Designing a nanobody against a bacterial GIY-YIG nuclease family protein

The target is a bacterial protein of the GIY-YIG nuclease family, or possibly one domain of it. The binder, a nanobody, starts out at a site formed by a helix and its neighbouring loops.

Target sequence: MSSSTPARTRAEQKRQYREQPRQAGIYLIRNTVSGKLLLGSSMNLHGPLNRHRFMLSIGAHPNRALQDDWRRLGPDAFEFTVAEVVTPQDEEAGPHEDELWLLEQVWIERTSPFGERGYNLHPRIRDA

Starting nanobody: EVQLVESGGGLVQAGGSLRLSCVASGILVEDNLLAWYRQPPGNERDWVATIYRDFTKYADSVKGRFTVSRDNAKNTLYLQMNSLEPEDTATYYCWDVHDDIWGQGTLVTVSS

Modelled complex:
């Protein structure tokens, strides 16, 4: 539980951020009451989880169904987790976006986070 | 390296105005989700305002009195605070949400 007290120490905040490994991977936001999932991916997992939590907390999340459920059920009903971290083939180069994209497709197929099962919107597909 | 530096705080009478600045480096203020928070003495941090591209949103307690804006050329986020009340007394912080980087804060004291 990091109850961050910004006025307490600026150096502590910088060190905490710098010491966090930057990890690419798959994250999940689970509604523990309904079982619905929001699945996402990021080259830096900390960023989007922090963004989702913040936007939900201020009532401004663009996913209307998720925001409505958050408002109705409260934040304690939701779990924010890292589902899988990308293991880069080339440690020196780090993970590539292609590796992340493939992993995301696997997780989408596994969880089907759409409709009754989740909050993900189907991608809009253009025929042309 | 992302850094945020707030300034503009001070002592002001109730009913007065004050403009806070948050100078950013390592990010572009026009491309990032940024927020103002405040921490009243002895209390937790409270959200004040958010800006992202054309989107802005305010906490109910400051709506109509505070305006968040940015100057892209100076890479600076602003918080214009009008009609200040003693309850607005707090240390004000800007926050880069995605990178989880906070500024050092700037103290605003509103006297009656």
């Amino acid at each position: 539980m990091s109850s961050s007290t910004p006025a307490r120490t600026r150096a502590e905040q910088k060190r905490q951020y710098r010491e966090q490994p930057r990890q690419a991977g798959i994250y999940l936001i689970r509604n523990t009451v309904s079982g619905k999932l929001l699945l996402g991916s990021s080259m830096n997992l900390h960023g989007p989880l922090n963004r989702h939590r913040f936007m939900l907390s201020i009532g401004a999340h663009p996913n209307r169904a998720l925001q409505d459920d958050w408002r109705r059920l409260g934040p304690d009903a939701f779990e924010f987790t890292v589902a899988e971290v990308v293991t880069p083939q080339d440690e020196e180069a780090g993970p590539h976006e292609d590796e992340l994209w493939l992993l995301e497709q696997v997780w989408i197929e596994r969880t089907s986070p759409f409709g009754e099962r989740g909050y993900n919107l189907h991608p809009r597909i253009r025929d042309a | 390296e992302v850094q945020l530096v707030e300034s503009g705080g001070g002592l002001v009478q109730a009913g007065g105005s004050l403009r806070l600045s948050c100078v950013a480096s390592g990010i572009l203020v026009e491309d990032n989700l940024l927020a103002w928070y405040r921490q009243p003495p002895g209390n937790e941090r409270d959200w004040v305002a958010t800006i992202y591209r054309d989107f802005t949103k305010y906490a109910d307690s400051v709506k109509g009195r505070f305006t968040v804006s940015r100057d892209n050329a100076k890479n600076t986020l602003y918080l214009q605070m009008n009609s200040l009340e003693p309850e607005d007394t707090a240390t004000y912080y800007c926050w880069d949400v995605h990178d989880d980087i906070w500024g050092q804060g700037t103290l605003v004291t509103v006297s009656s």

Residues are numbered sequentially along each chain, not by an antibody scheme. Every structure and outcome here is computed, and none is measured.

On the target's helix, F54 is surrounded by the binder's L33, A35, Y37, W47, T50, W95 and V97. The target's N50, R51, M55 and I58 share that helix, and its G47 and A60 make contact from the loops. Each trial alters the running best, which at first is the starting nanobody.

Q: In trial 1, is L33R/D99S/I101L predicted to weaken or strengthen binding?

A: To weaken it greatly. The binder's L33, in CDR1, lies against the target's R51, F54 and M55, while its CDR3 residues D99 and I101 make no steady contact. The variant cannot be placed with confidence. Arginine may suit neither the greasy patch nor the positive R51, but its effect is not isolated.

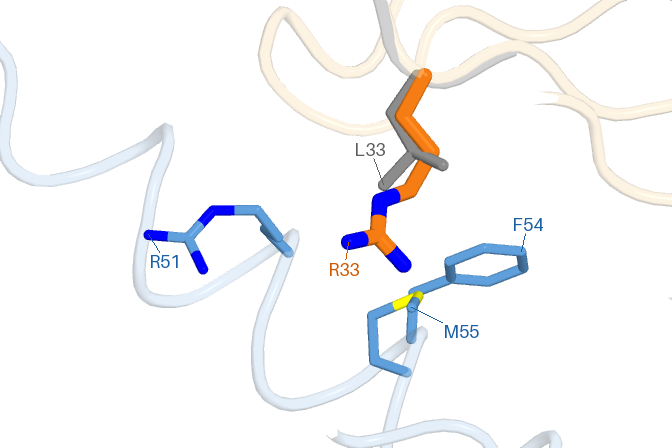
L33R, with the variant laid onto the earlier pose, shows the old side chain in gray, the new in orange and the target's R51, F54 and M55 in blue. Here and below, any dashes link polar atoms that lie close in one sampled model; only those that persist from model to model count as bonds in the text.

Q: In trial 2, could L33I/V97I cost the binder some of its grip?

A: Yes, the predicted grip loosens sharply. Like L33, the binder's V97 in CDR3 touches the target's R51 and F54, and its backbone hydrogen-bonds to the target's N50. No reliable pose emerges. Both substitutions stay hydrophobic, so shape may be the difficulty, at either position or both.

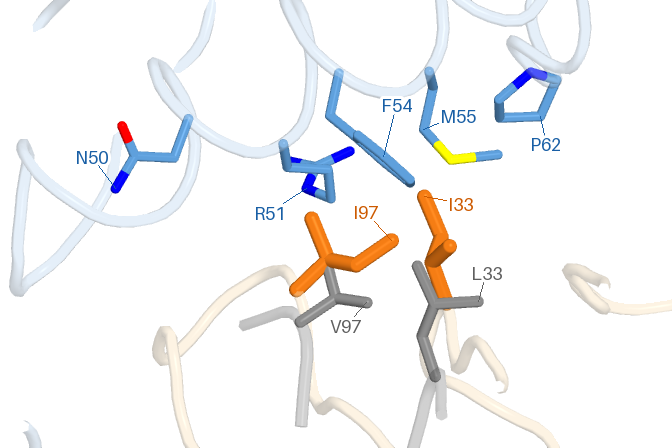
V97I and L33I are shown with the target's N50, R51, F54, M55 and P62.

Q: In trial 3, how does K57R affect the favourability of binding?

A: It goes down in the prediction. The binder's K57, in CDR2, only grazes the target's I58, G59 and A60, yet with arginine the pose becomes uncertain. The charge is unchanged, and such faint contacts do not explain the loss.

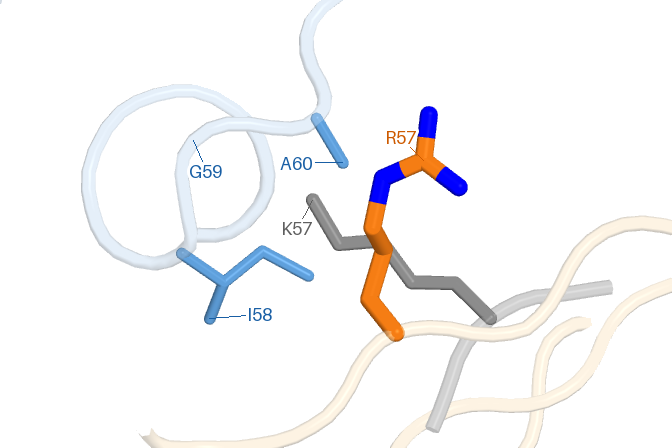
K57R is shown with the target's I58, G59 and A60.

Q: In trial 4, would L33F/D99Y hurt the binder's grip?

A: Yes, it is expected to weaken binding badly. One ring replaces the leucine beside the target's R51, F54 and M55, and another replaces an aspartate with no steady partner. The added bulk may be hard to fit, though no dependable pose is available to show where.

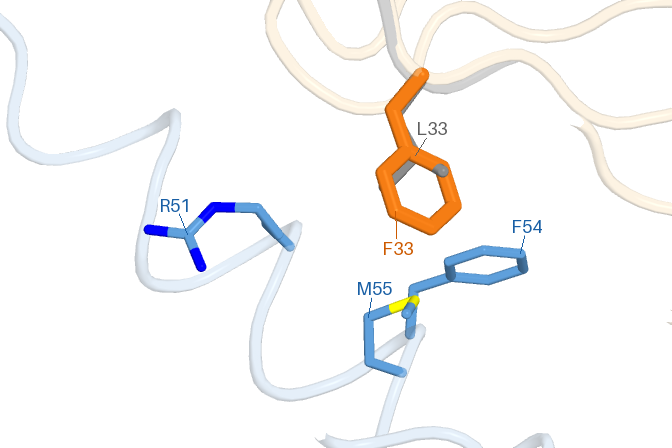
L33F, with the variant laid onto the earlier pose, appears beside the target's R51, F54 and M55.

Q: In trial 5, is binding worse or better with L33D/R53E/H98D?

A: Worse, as modelled. The binder's R53, in CDR2, has no steady contact, and its H98, in CDR3, rests against the target's G47. The variant's placement is unclear. Aspartate at binder position 33 would bring charge against the target's hydrophobic F54 and M55, a plausible cost, but the substitutions cannot be judged separately.

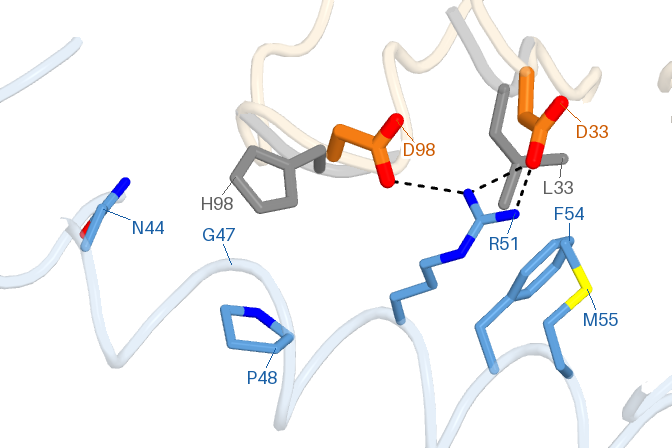
L33D and H98D are shown with the target's N44, G47, P48, R51, F54 and M55.

Q: In trial 6, is L33F alone a favourable change?

A: No, it is predicted to be unfavourable, and the pose is again unresolved. Phenylalanine is hydrophobic too, so the space by the target's R51, F54 and M55 probably prefers a smaller, non-aromatic side chain. The loss is milder than in trial 4, suggesting that D99Y adds harm there.

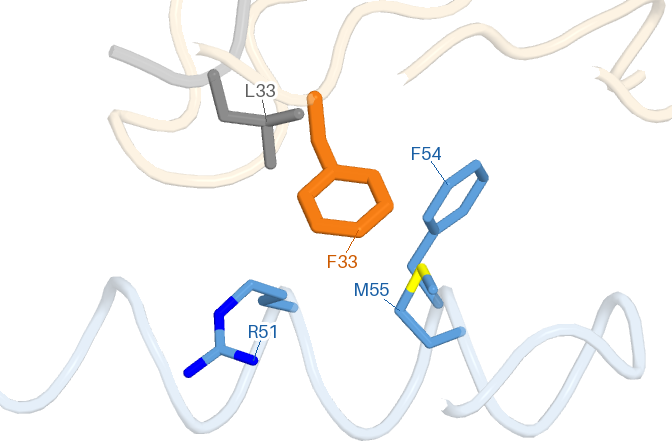
L33F is shown with the target's R51, F54 and M55.

Q: In trial 7, does L28F/D100E weaken or strengthen binding?

A: It strengthens predicted binding. The binder's L28, in CDR1, has no steady contact, but F28 settles against the target's R10, Q13, K14 and Y17, a helical patch where a ring can cover long side chains and meet another ring. In CDR3, D100 only brushes the target's H46 and N50, whereas E100 rests on N50.

The pose shifts. The binder's E30 gains salt bridges to the target's R10 and K14, and its D31 gains one to K14, while its W95 leaves the target's N50 and F54. The wider interface probably explains the gain, though neither substitution is isolated. Both enter the running best.

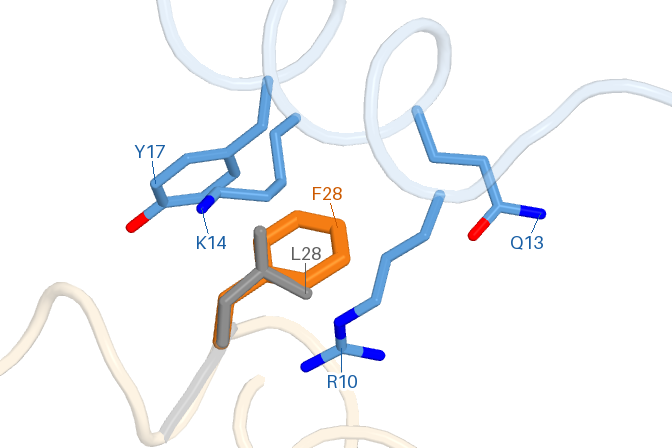
L28F, with the old binder laid onto the new pose, appears beside the target's R10, Q13, K14 and Y17.

Q: In trial 8, could F28I cost the binder some grip?

A: Yes, the modelled grip loosens. Isoleucine makes no steady contact where the ring met the target's R10, Q13, K14 and Y17. The pose moves and the salt bridges from the binder's E30 and D31 vanish, although its K57 reaches the target's I58. A side chain that branches so near the backbone may reach this patch poorly.

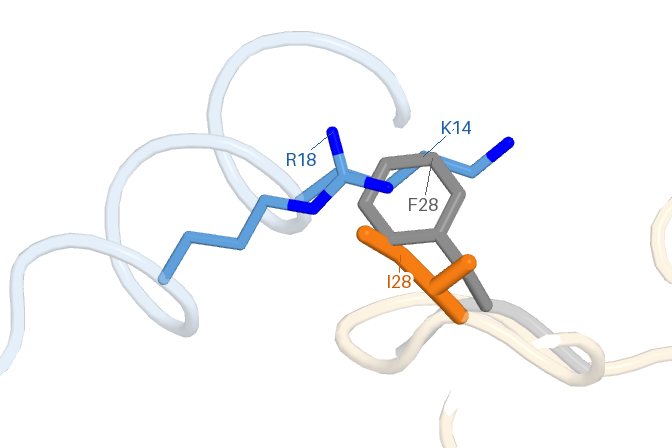
F28I, with the old binder laid onto the new pose, appears beside the target's K14 and R18.

Q: In trial 9, how does H98D affect the favourability of binding?

A: It is predicted to go up. The binder's H98 touches the target's G47 and makes a backbone hydrogen bond to N50. Aspartate keeps both, and also lies against the target's R51 and forms a salt bridge with it, the likely source of the gain. The binder's D99 gains a hydrogen bond to the target's H46, while its D31 loses the bridge to K14.

H98D joins the running best. It was also part of trial 5, a reminder that a combination says little about each member.

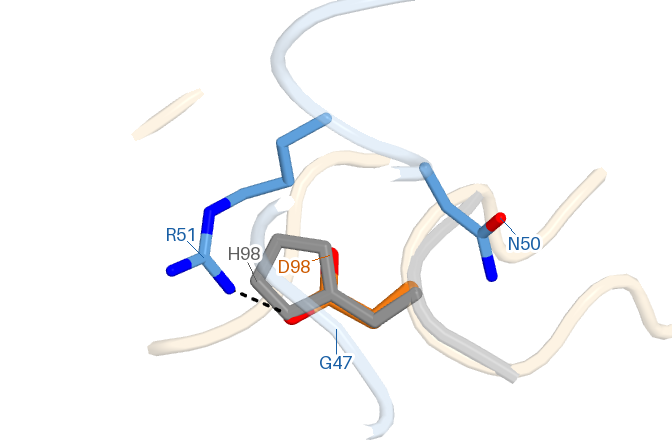
H98D, with the old binder laid onto the new pose, appears beside the target's G47, N50 and R51.

Q: In trial 10, would L33N/E100D hurt the binder's grip?

A: Yes, weaker binding is expected. The polar N33 keeps the target's F54 but loses R51 and M55, and the shorter D100 meets the target's H46 instead of N50. The binder's D98 loses its backbone bond to N50 and its packing against G47 and R51. New contacts from the binder's W95 and V97 apparently do not compensate.

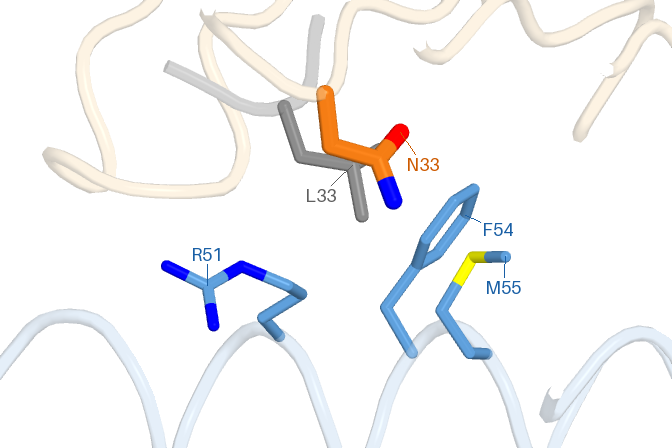
L33N is shown with the target's R51, F54 and M55.

Q: In trial 11, is binding worse or better with T50S/D98N?

A: Far worse, by prediction. The binder's N98 keeps the target's G47 and N50 but, being uncharged, loses the salt bridge to R51, along with the packing there. In CDR2, S50 still touches the target's F54 despite lacking threonine's methyl. The pose shifts, parting the binder's A35, F55 and D99 from the target's F54, M55 and H46 respectively. The lost charge is a likely cause, though T50S may contribute.

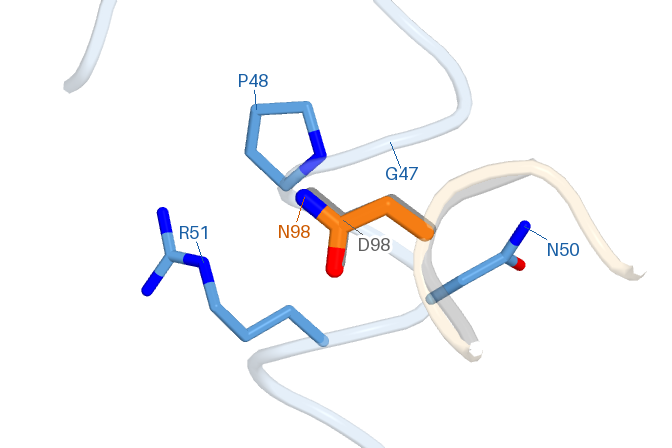
D98N, with the old binder laid onto the new pose, appears beside the target's G47, P48, N50 and R51.

Q: In trial 12, is D31Y/N32H/L33I a favourable change?

A: Yes, it is computed to be favourable. In CDR1, neither D31 nor N32 has a steady contact. Y31 now lies against the target's Y17 and R18, hydrogen-bonds to R18 and makes a backbone hydrogen bond to R51, while H32 hydrogen-bonds to Y17. Rings with polar groups seem suited to this mixed surface. I33 keeps the target's R51 and F54 but gives up M55.

The binder's E100 also gains a salt bridge to the target's R53, while its V97 and D98 lose packing against N50 and G47 respectively. All three substitutions enter the running best and share the credit.

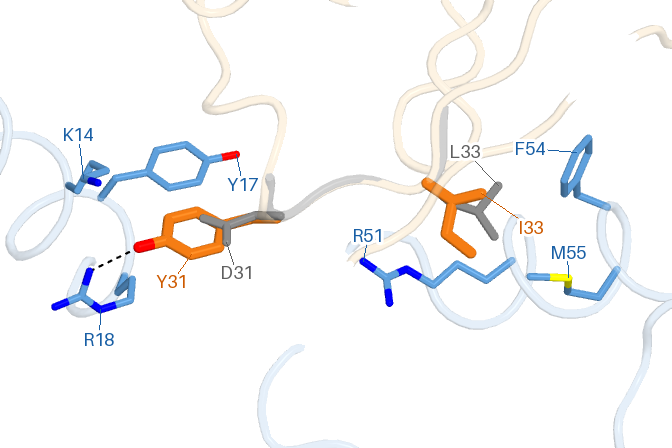
L33I and D31Y, with the old binder laid onto the new pose, appear beside the target's K14, Y17, R18, R51, F54 and M55.

Q: In trial 13, does V97D weaken or strengthen binding?

A: It greatly weakens predicted binding. The binder's V97 sits against the target's R51 and F54, and with aspartate no trustworthy pose remains. An arginine nearby is evidently not enough: burying a carboxylate against F54 probably costs more than any charge pairing returns.

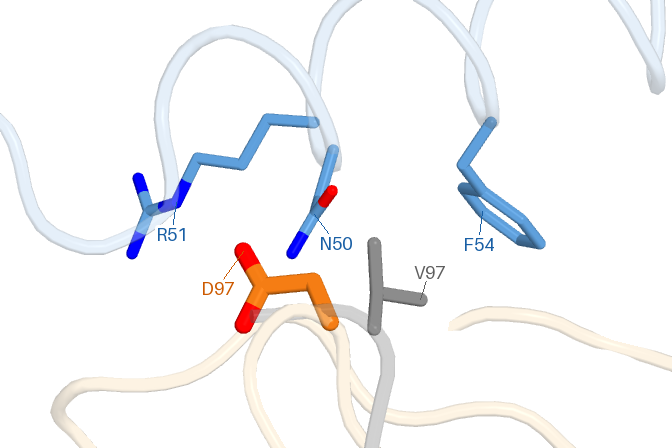
V97D, with the variant laid onto the earlier pose, appears beside the target's N50, R51 and F54.

Q: In trial 14, could E30N/Y31H/D98Y cost the binder some grip?

A: Yes, much of its predicted grip, and its placement becomes doubtful. The substitutions remove the acids that pair with the target's K14 and R51, and the tyrosine that meets its Y17 and R18. Any of these could matter.

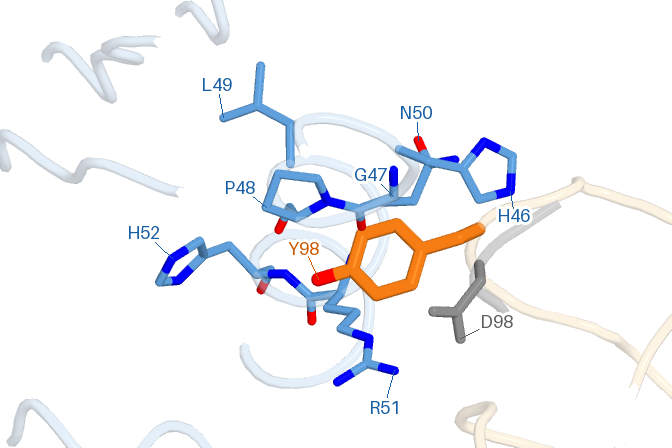
D98Y, with the variant laid onto the earlier pose, appears beside the target's H46 through H52.

Q: In trial 15, how does K57R affect the favourability of binding?

A: It is essentially unaffected in the prediction. The binder's K57 now rests on the target's A60, which arginine only skims. The same substitution hurt in trial 3, so its effect seems to depend on the rest of the design. The running best keeps lysine.

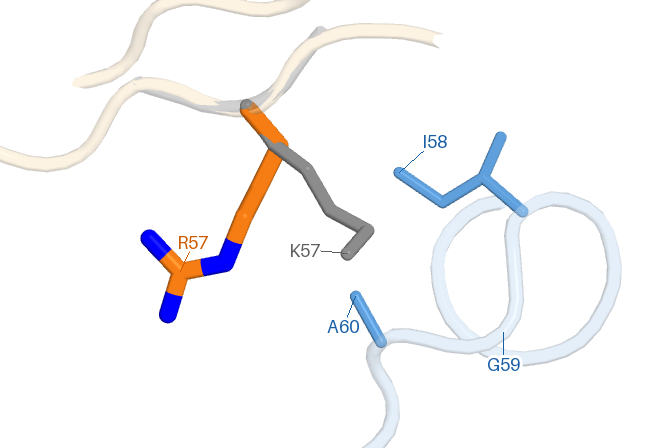
K57R is shown with the target's I58, G59 and A60.

Q: In trial 16, would I33L/A35S/Y52R hurt the binder's grip?

A: Yes, a large loss is predicted. The binder's Y52, in CDR2, lies against the target's R51 and hydrogen-bonds to it, whereas R52 brings a like charge close. L33 regains the target's M55, but the polar S35 hardly reaches F54, which A35 contacts. The binder's Y31 loses its backbone bond to R51, and its E100 loses the bridge to the target's R53. Repulsion and poorer packing are both plausible causes.

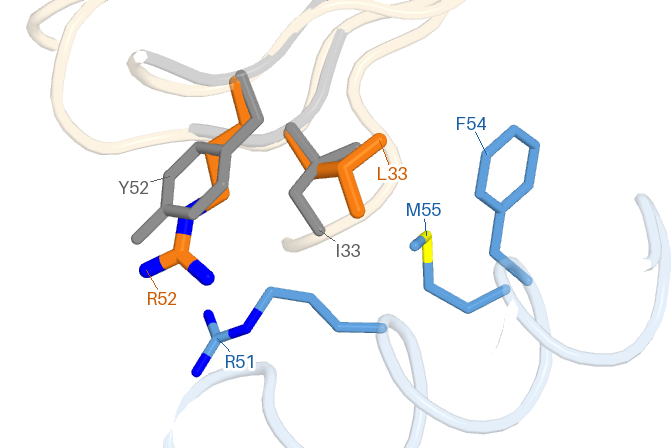
I33L and Y52R are shown with the target's R51, F54 and M55.

Q: In trial 17, is binding worse or better with F28Y/D98E/E100L?

A: Worse, as computed. The binder's Y28 keeps phenylalanine's contacts, and the longer E98 keeps the salt bridge to the target's R51 while trading packing there for G47. L100 still meets the target's N50 but cannot pair with its R53. The binder's Y31 and Y52 lose their hydrogen bonds to R51. These polar losses seem to outweigh new packing by the binder's E30 and K57.

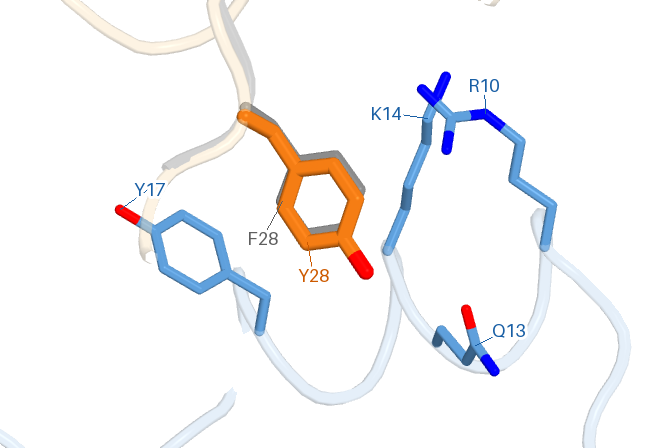
F28Y is shown with the target's R10, Q13, K14 and Y17.

Q: In trial 18, is Y31F/D98N a favourable change?

A: No, it is modelled as unfavourable. The binder's F31 lies against the target's K14, Y17 and R18, but lacks a hydroxyl and loses the hydrogen bond to R18, as well as the backbone bond to R51. N98 retains only its backbone bond to the target's N50. The binder's Y52 and D99 also let go of the target's R51 and H46. Similar shapes apparently cannot replace the polar pairings.

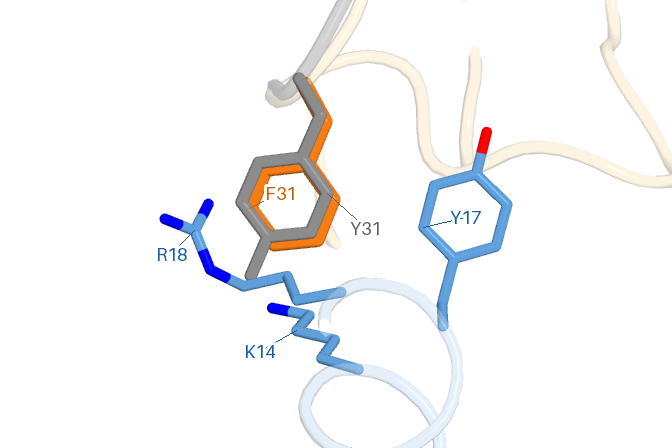
Y31F is shown with the target's K14, Y17 and R18.

Q: In trial 19, does F28L/I33L weaken or strengthen binding?

A: Neither; predicted binding is about steady. The binder's L28 misses the target's R10 but now holds Q13, K14 and Y17, so a ring is not essential in this setting. L33 regains the target's M55. The binder's F55, V97 and D98 add packing, while its Y31 loses some contact and its E100 loses the salt bridge. Gains and losses seem to cancel, and the running best stands.

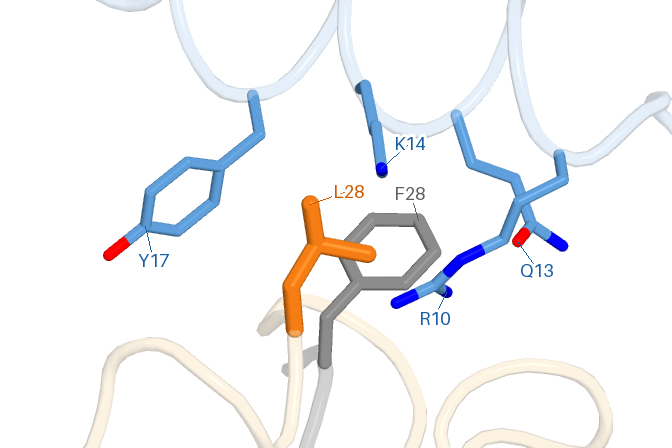
F28L is shown with the target's R10, Q13, K14 and Y17.

The overall best is the design from trial 12, carrying L28F/D31Y/N32H/L33I/H98D/D100E. It is predicted to bind far better than the start, with a confidently modelled interface.

Final nanobody: EVQLVESGGGLVQAGGSLRLSCVASGIFVEYHILAWYRQPPGNERDWVATIYRDFTKYADSVKGRFTVSRDNAKNTLYLQMNSLEPEDTATYYCWDVDDEIWGQGTLVTVSS

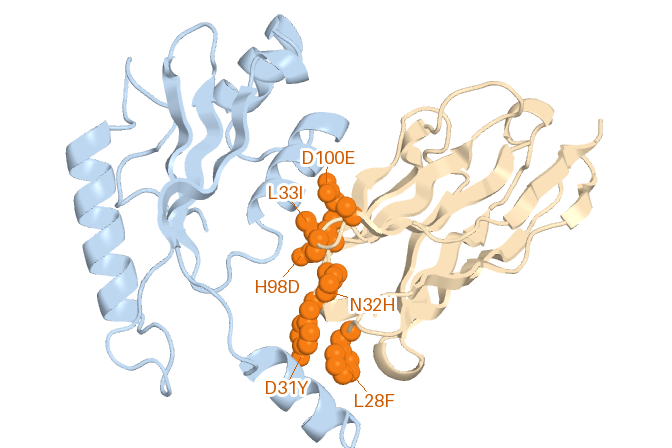
The whole final complex shows the target in pale blue, the binder in pale orange and the side chains that differ from the start as orange spheres.

The predictions favour a close hydrophobic fit around the target's F54: leucine or isoleucine at binder position 33 and valine at 97, supported by A35, Y37, W47 and T50. Around this core they favour acids facing the target's positive residues, most clearly the binder's D98 with R51, and also E30 with K14 and E100 with R53. The binder's Y52 and D99 add hydrogen bonds to the target's R51 and H46.

On the target's patch from R10 to R18, they favour phenylalanine at binder position 28, with leucine tolerated in the later design, and the hydrogen-bonding rings of Y31 and H32. The binder's framework residues N72 and N75 also bond to the target's R10.

They disfavour phenylalanine at binder position 33, aspartate at 97 and isoleucine at 28. On the less direct evidence of combined substitutions, they also argue against polar or charged side chains at 33, losing the negative charge at 98, and placing a positive charge beside the target's R51.